# Substitutions at the interface of a minibinder and an ABM domain

The surface covered by this 77-residue minibinder lies on an ABM domain-containing protein from Pseudomonadota. It comprises a helix with exposed hydrophobic and amide side chains, the charged segment that follows, and neighboring β-strands.

Target sequence: MSMMNCMRFRPKEGQTDRMFKALAEYIHEYPYDNCLHHGLIDLGTGEYAFFCVWETVDAFINVMNRDLKTSDLMREYVEPYDDGESFHSFSGPDIDLASYL

Starting binder sequence: SDVDIRGESPEVQKIVRKILRFLKEGPFGPTFISISKRFLRQALSKGLSAARIKRNFVDFVNEFLGRPPAEVRDALA

Here is the predicted structure of the unmutated complex.
Amino acid sequence: MSMMNCMRFRPKEGQTDRMFKALAEYIHEYPYDNCLHHGLIDLGTGEYAFFCVWETVDAFINVMNRDLKTSDLMREYVEPYDDGESFHSFSGPDIDLASYL
Amino acid sequence: SDVDIRGESPEVQKIVRKILRFLKEGPFGPTFISISKRFLRQALSKGLSAARIKRNFVDFVNEFLGRPPAEVRDALA
Repeated sequence: MSMMNCMRFRPKEGQTDRMFKALAEYIHEYPYDNCLHHGLIDLGTGEYAFFCVWETVDAFINVMNRDLKTSDLMREYVEPYDDGESFHSFSGPDIDLASYL
Repeated sequence: SDVDIRGESPEVQKIVRKILRFLKEGPFGPTFISISKRFLRQALSKGLSAARIKRNFVDFVNEFLGRPPAEVRDALA
């Protein structure tokens, strides 16, 4: 069963390019296995969302059990939200909408 | 299903029991509990330290449910 996850964040003032570079370099150095697609969304508000579509839940779990994750390298370039969190995220197994046709 | 901790160090056994209690006592549905147990089994098979299991589990809950890391760490204290 495929899985999706999405992480929303915003750069510190003047740090947007460094934030993008940190994410790009992480993916280059530690490529995701069994990631069907990943993308970076410009939300139009000064915020961005990084999303991944995983072939399986185990592919996501494998990344979560790494020593370094994207958040570890990005945090210094990201402005925390008012609740003190650097990232707002959500995830879950894919619901196959075609099965409802 | 069971996460087998026999043969693991006392520190690993302790953190896994705390995580399993967190899962049992929380308002979590069976999907999240099942995935969390798969996470634990993989972490154990990789021989991760107790500290790494705790840190990775906190990151996992944050990325999966959006729960703040401090909230999860406090629940595991």

All structures and effects described here come from computational prediction, not from measurement. Each mutant is built on and compared with the current lead, initially the starting binder.

## The charged loop and the strands

The first mutant, R52N, is predicted to be a neutral change. Binder Arg52, in helix 3, forms a salt bridge with target Asp67 and hydrogen bonds to its backbone, whereas asparagine hardly reaches it. The bridge from binder Arg55 to target Asp72 also disappears. Removing a positive charge near target Lys69 may offset these losses. The current lead keeps Arg52.

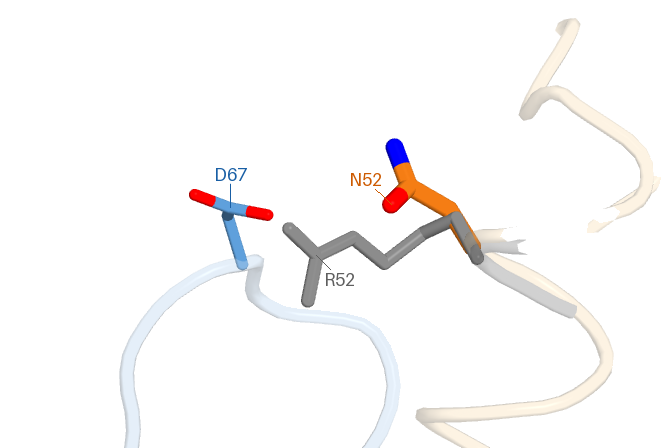
R52N beside target Asp67, with the old side chain in gray, the new one in orange and the target in blue. These views use one predicted model apiece and draw its polar contacts as dashes; the text goes by what most predictions agree on, which may be fewer bonds.

For the Q42K/E63D mutant, predicted affinity declines sharply. In the current lead, Gln42 rests against target Ile61 and Asn62 and hydrogen bonds to Asn65, while binder Glu63 contacts target Met64 and Ser91. The mutant cannot be placed reliably on the target, so no new contacts explain the decline. Neither substitution is kept.

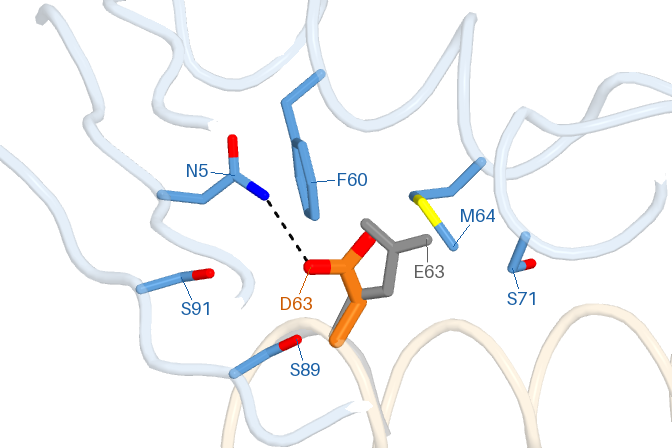
E63D with target Asn5, Phe60, Met64, Ser71, Ser89 and Ser91.

Applied to this binder, F64I/G66S is predicted to be detrimental. Binder Ile64 still touches target Met3 and Ser91 but lacks the main-chain hydrogen bond that Phe64 makes with Ser91. Binder Ser66 gains a bond to the backbone of target Ser89, yet binder Ile35 and Asn56 lose contact with target Ile61 and Asn65, respectively. The pair may shift how the binder sits, and it is dropped.

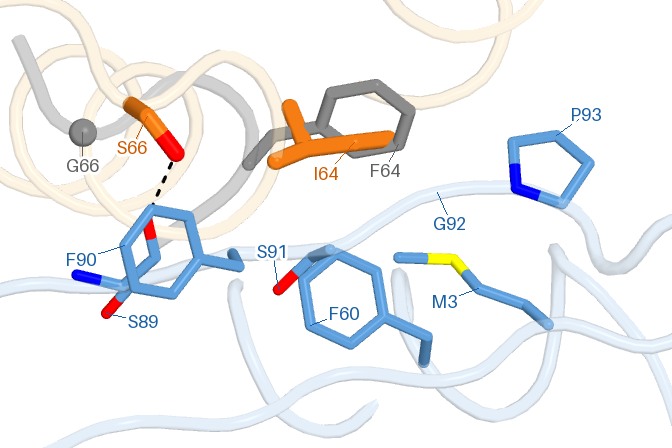
F64I/G66S with target Met3, Phe60 and Ser89 through Pro93.

In the model, R38H/E63K appears to impair binding. Binder His38 lies against target Ile61 but gives up the salt bridge that arginine makes with target Asp58. Binder Lys63 preserves the glutamate's contacts and adds target Asn5 and Phe60. The lost charge pair, or a positive charge near hydrophobic residues, may outweigh the extra packing. The current lead is unchanged.

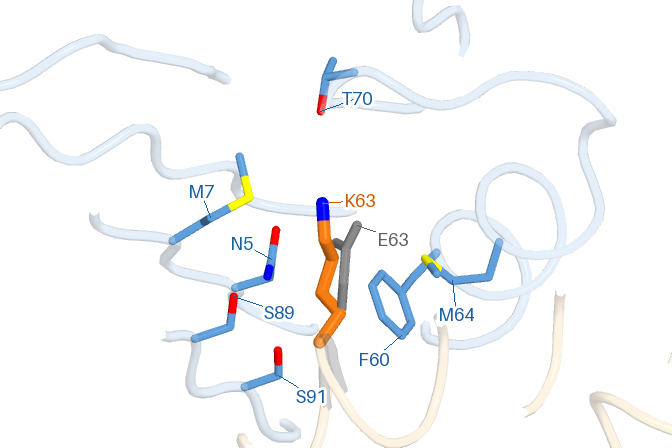
E63K among target residues including Asn5, Phe60, Met64 and Ser91.

F64Y/P69T is computed to be a better binder. Binder Tyr64 retains the phenylalanine's contacts, including the main-chain bond to target Ser91, and also reaches target Phe60 and Gly92. Where binder Pro69 only grazes target Glu85, threonine hydrogen bonds to it through both backbone and side chain, plausibly helped by the amide hydrogen that proline lacks. Either substitution could supply the gain, and both pass into the current lead.

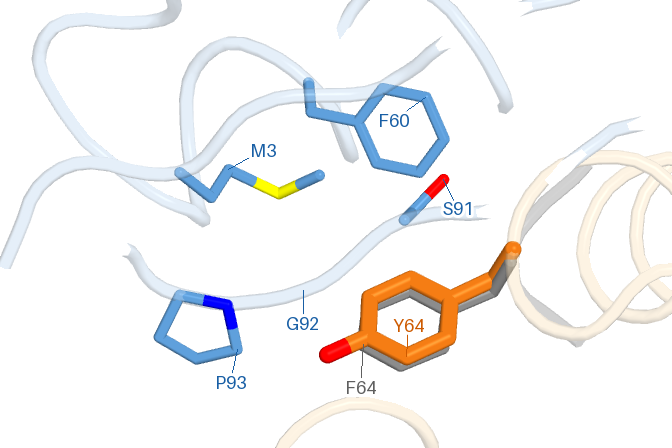
F64Y with target Met3, Phe60, Ser91, Gly92 and Pro93.

## The target helix and nearby Lys69

For the F39W/D59M mutant, modeled affinity declines. Binder Trp39 covers target Ile61, Met64 and Asn65 as phenylalanine does, with an extra hydrogen bond to Asn65. Binder Met59, however, cannot replace the salt bridge from Asp59 to target Lys69, and binder Leu48 and Arg52 also lose contacts. The missing charge or the bulkier ring could be responsible, and the pair is set aside.

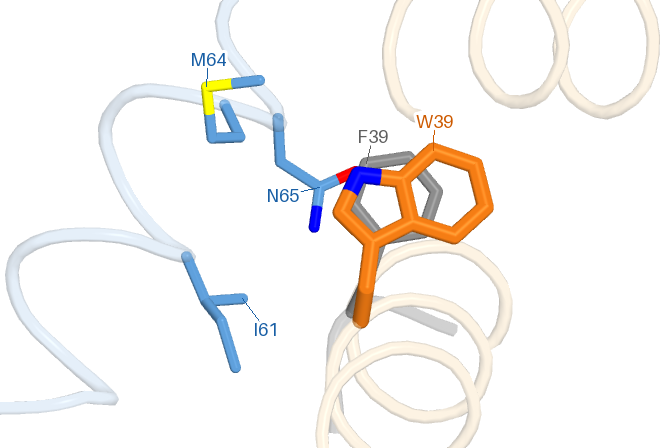
F39W with target Ile61, Met64 and Asn65.

D59L/F60V is predicted to be detrimental to binding. Binder Leu59 touches target Lys69 without pairing with its charge. Binder Phe60 lies against target Phe60 and Met64, but the smaller valine reaches only Met64. A less well filled hydrophobic center and a missing salt bridge are both plausible costs. Neither substitution is carried forward.

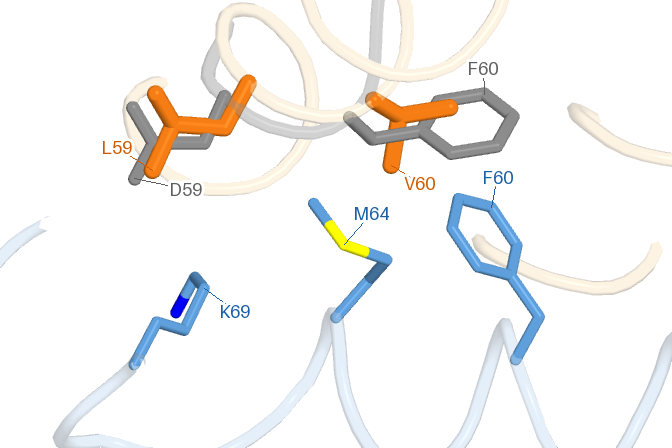
D59L/F60V with target Phe60, Met64 and Lys69.

## Target Glu85 and the hydrophobic surface

When T69S is modeled, it appears to leave binding unaffected. Binder Ser69 keeps both hydrogen bonds to target Glu85 and loses only the packing, which suggests that the threonine methyl group contributes little. The current lead retains Thr69.

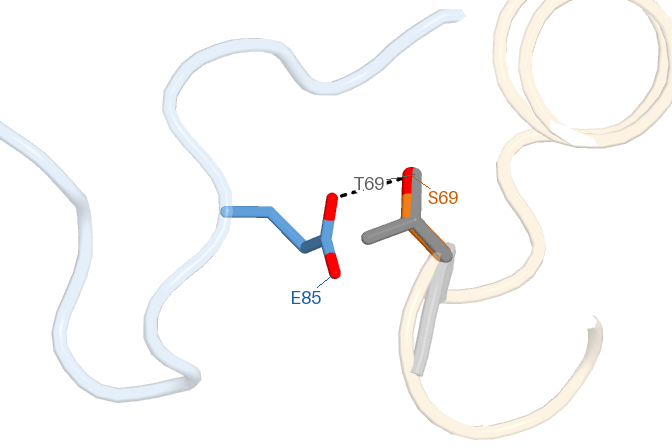
T69S beside target Glu85.

R52K/Y64F is probably neutral, according to the prediction. Binder Lys52 maintains the salt bridge to target Asp67, though not the arginine's other contacts. Binder Phe64 loses target Phe60 but holds Met3, Gly92 and the main-chain bond to Ser91. The tyrosine hydroxyl thus seems dispensable, hinting that position 69 matters more in F64Y/P69T, although R52K complicates the comparison. The current lead stands.

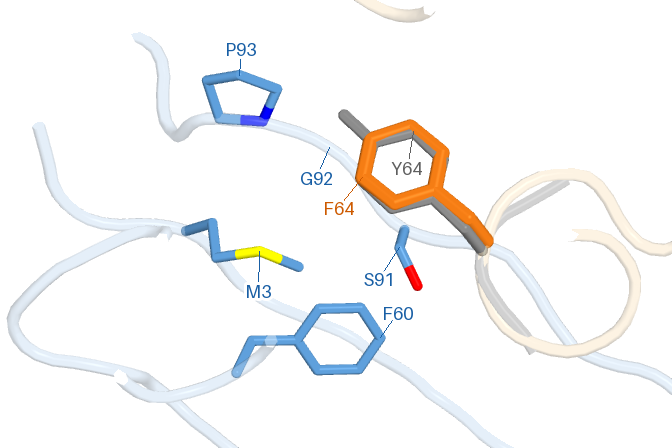
Y64F with target Met3, Phe60, Ser91, Gly92 and Pro93.

For the I35P/L65A mutant, expected affinity falls. Binder Ile35 spans target Val57 and Ile61, whereas proline touches only Val57 and may distort helix 2. Binder Ala65 loses the leucine's marginal contact with target Ser89, and the main-chain bond between binder Tyr64 and target Ser91 disappears. The two effects cannot be separated, and the mutant is discarded.

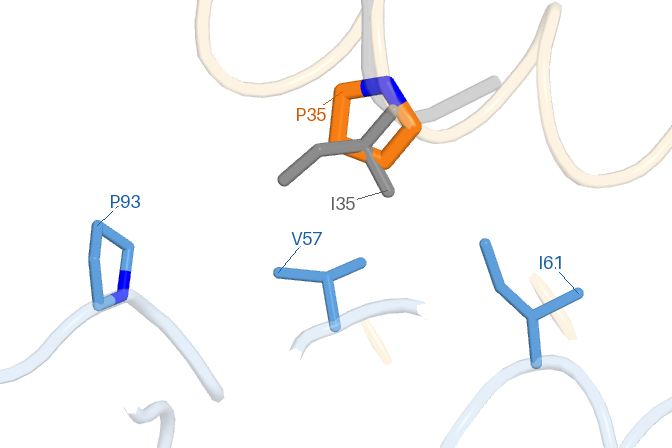
I35P with target Val57, Ile61 and Pro93.

Applied to the current lead, T69Y is predicted to be neutral. Binder Tyr69 keeps only the backbone hydrogen bond to target Glu85, while contacts appear elsewhere, including one from binder Asn62 to the same glutamate. The similar results for threonine, serine and tyrosine suggest that the backbone matters more here than the side chain. Tyrosine is not adopted.

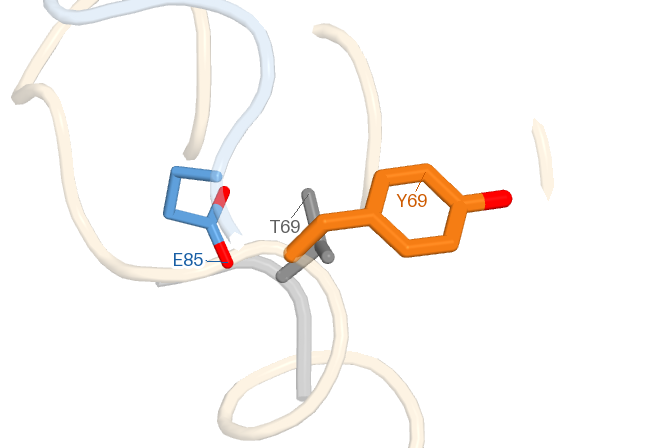
T69Y beside target Glu85.

As modeled, F39L/T69E appears to enhance binding. Binder Leu39 preserves the contacts with target Ile61, Met64 and Asn65, so an aromatic ring seems unnecessary there. Binder Glu69 keeps the backbone bond to target Glu85 and gains a salt bridge with target Arg75, which may outweigh repulsion between the two glutamates. Neither substitution is tested alone, and this mutant becomes the current lead.

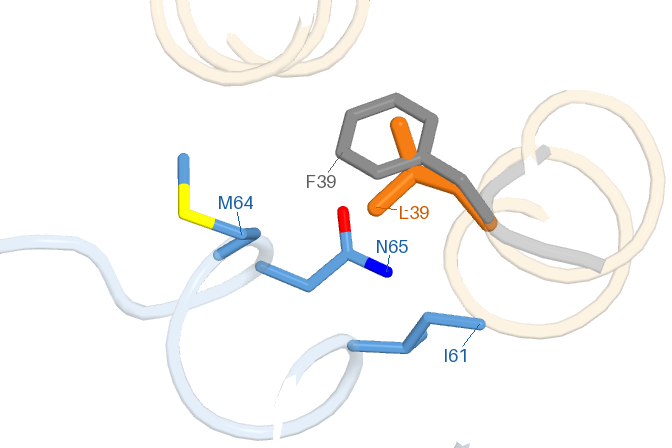
F39L with target Ile61, Met64 and Asn65.

## The target asparagines and the binder loop

Q42Y/E63I is predicted to be a much worse binder. Gln42 of the current lead hydrogen bonds to target Asn62 and Asn65, and tyrosine loses both bonds while remaining against target Ile61. Binder Ile63 adds packing with target Met7 and Phe60, which apparently does not compensate for the lost bonds or the removed carboxylate. The pair is not retained.

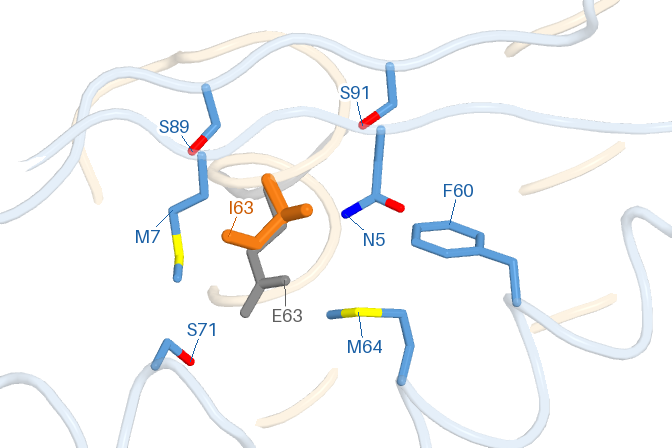
E63I among target residues including Met7, Phe60, Met64 and Ser91.

For the Q42I/G66L mutant, computed affinity drops steeply. No dependable bound arrangement emerges, so any explanation rests on the old contacts. An isoleucine side chain cannot hydrogen bond to the target asparagines, and leucine may disfavor the loop shape that lets binder Gly66 pair its backbone with that of target Ser89. The current lead remains in place.

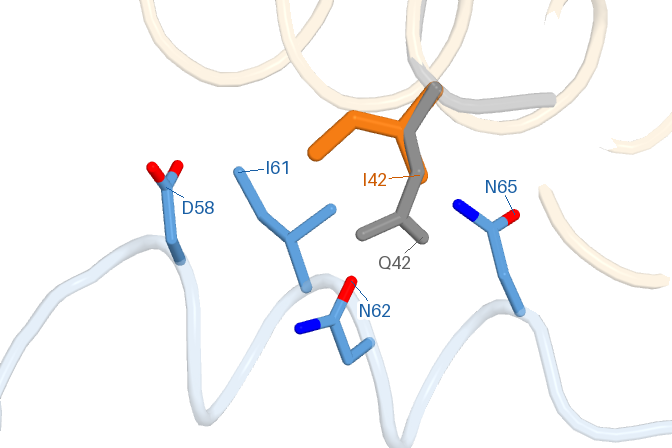
Q42I with target Asp58, Ile61, Asn62 and Asn65.

Q42E/F60L is predicted to be strongly detrimental. Binder Glu42 keeps the hydrogen bond to target Asn65 but loses that to Asn62, possibly because a carboxylate lacks the hydrogen bond donor of an amide. Binder Leu60 still meets target Phe60 and Met64, though with less bulk. These modest contact changes do not fully explain so large a decline. Both substitutions are dropped.

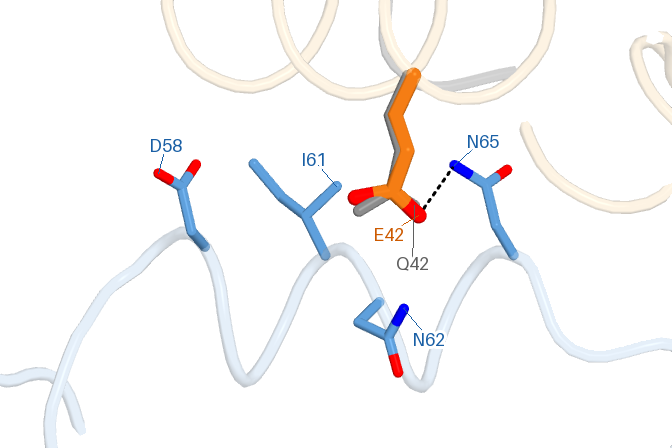
Q42E with target Asp58, Ile61, Asn62 and Asn65.

In the model, R67M appears to enhance binding. Neither arginine nor methionine at this binder loop position makes a persistent contact with the target. Binder Ile35 regains its packing against target Pro93, but the contacts offer no direct explanation for the improvement. Met67 is carried into the current lead.

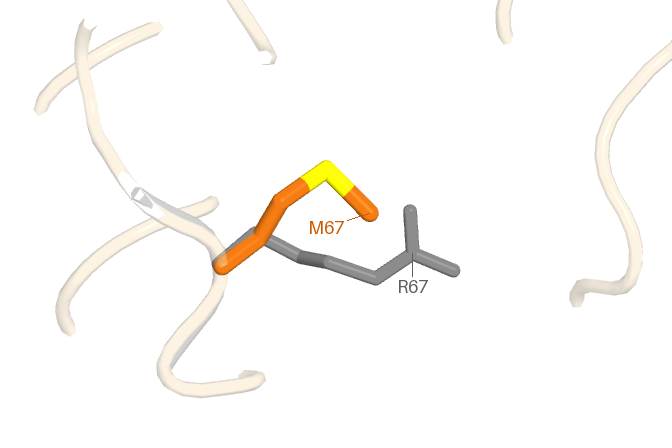
R67M in the binder loop, with no target residue close enough to be drawn.

## The interface as a whole

The best design overall is F39L/F64Y/R67M/P69E relative to the starting binder, and it is predicted to bind far better, in a confidently modeled complex.

Final binder sequence: SDVDIRGESPEVQKIVRKILRFLKEGPFGPTFISISKRLLRQALSKGLSAARIKRNFVDFVNEYLGMPEAEVRDALA

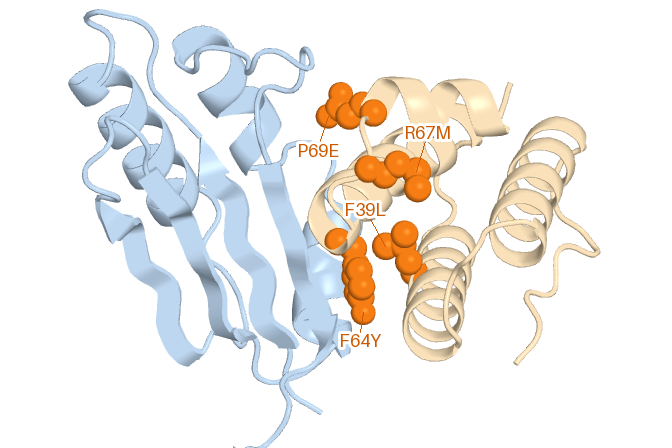
The final complex, with the target in pale blue, the binder in pale orange and the side chains that differ from the start as orange spheres.

The predictions favor a hydrophobic center in which binder Ile35, Leu39 and Phe60 cover target Val57, Phe60, Ile61 and Met64. Beside it, they favor glutamine at binder position 42, whose amide engages target Asn62 and Asn65. Every mutant that replaces it fares far worse, although each carries a second substitution. Along the strand, the preferred arrangement has tyrosine or phenylalanine at binder position 64 and glycine at 66, with main-chain bonds to target Ser91 and Ser89.

At the rim, the favored design pairs binder Arg38, Asp59 and Glu69 with target Asp58, Lys69 and Arg75, respectively, and keeps binder Glu63. Binder position 69 accepts several residues whose backbone can bond to target Glu85, position 52 tolerates asparagine or lysine, and methionine outperforms arginine at 67. On the evidence of paired substitutions, the predictions argue against proline at binder position 35, smaller side chains at 60, isoleucine at 64, and removal of the salt bridges at 38 and 59.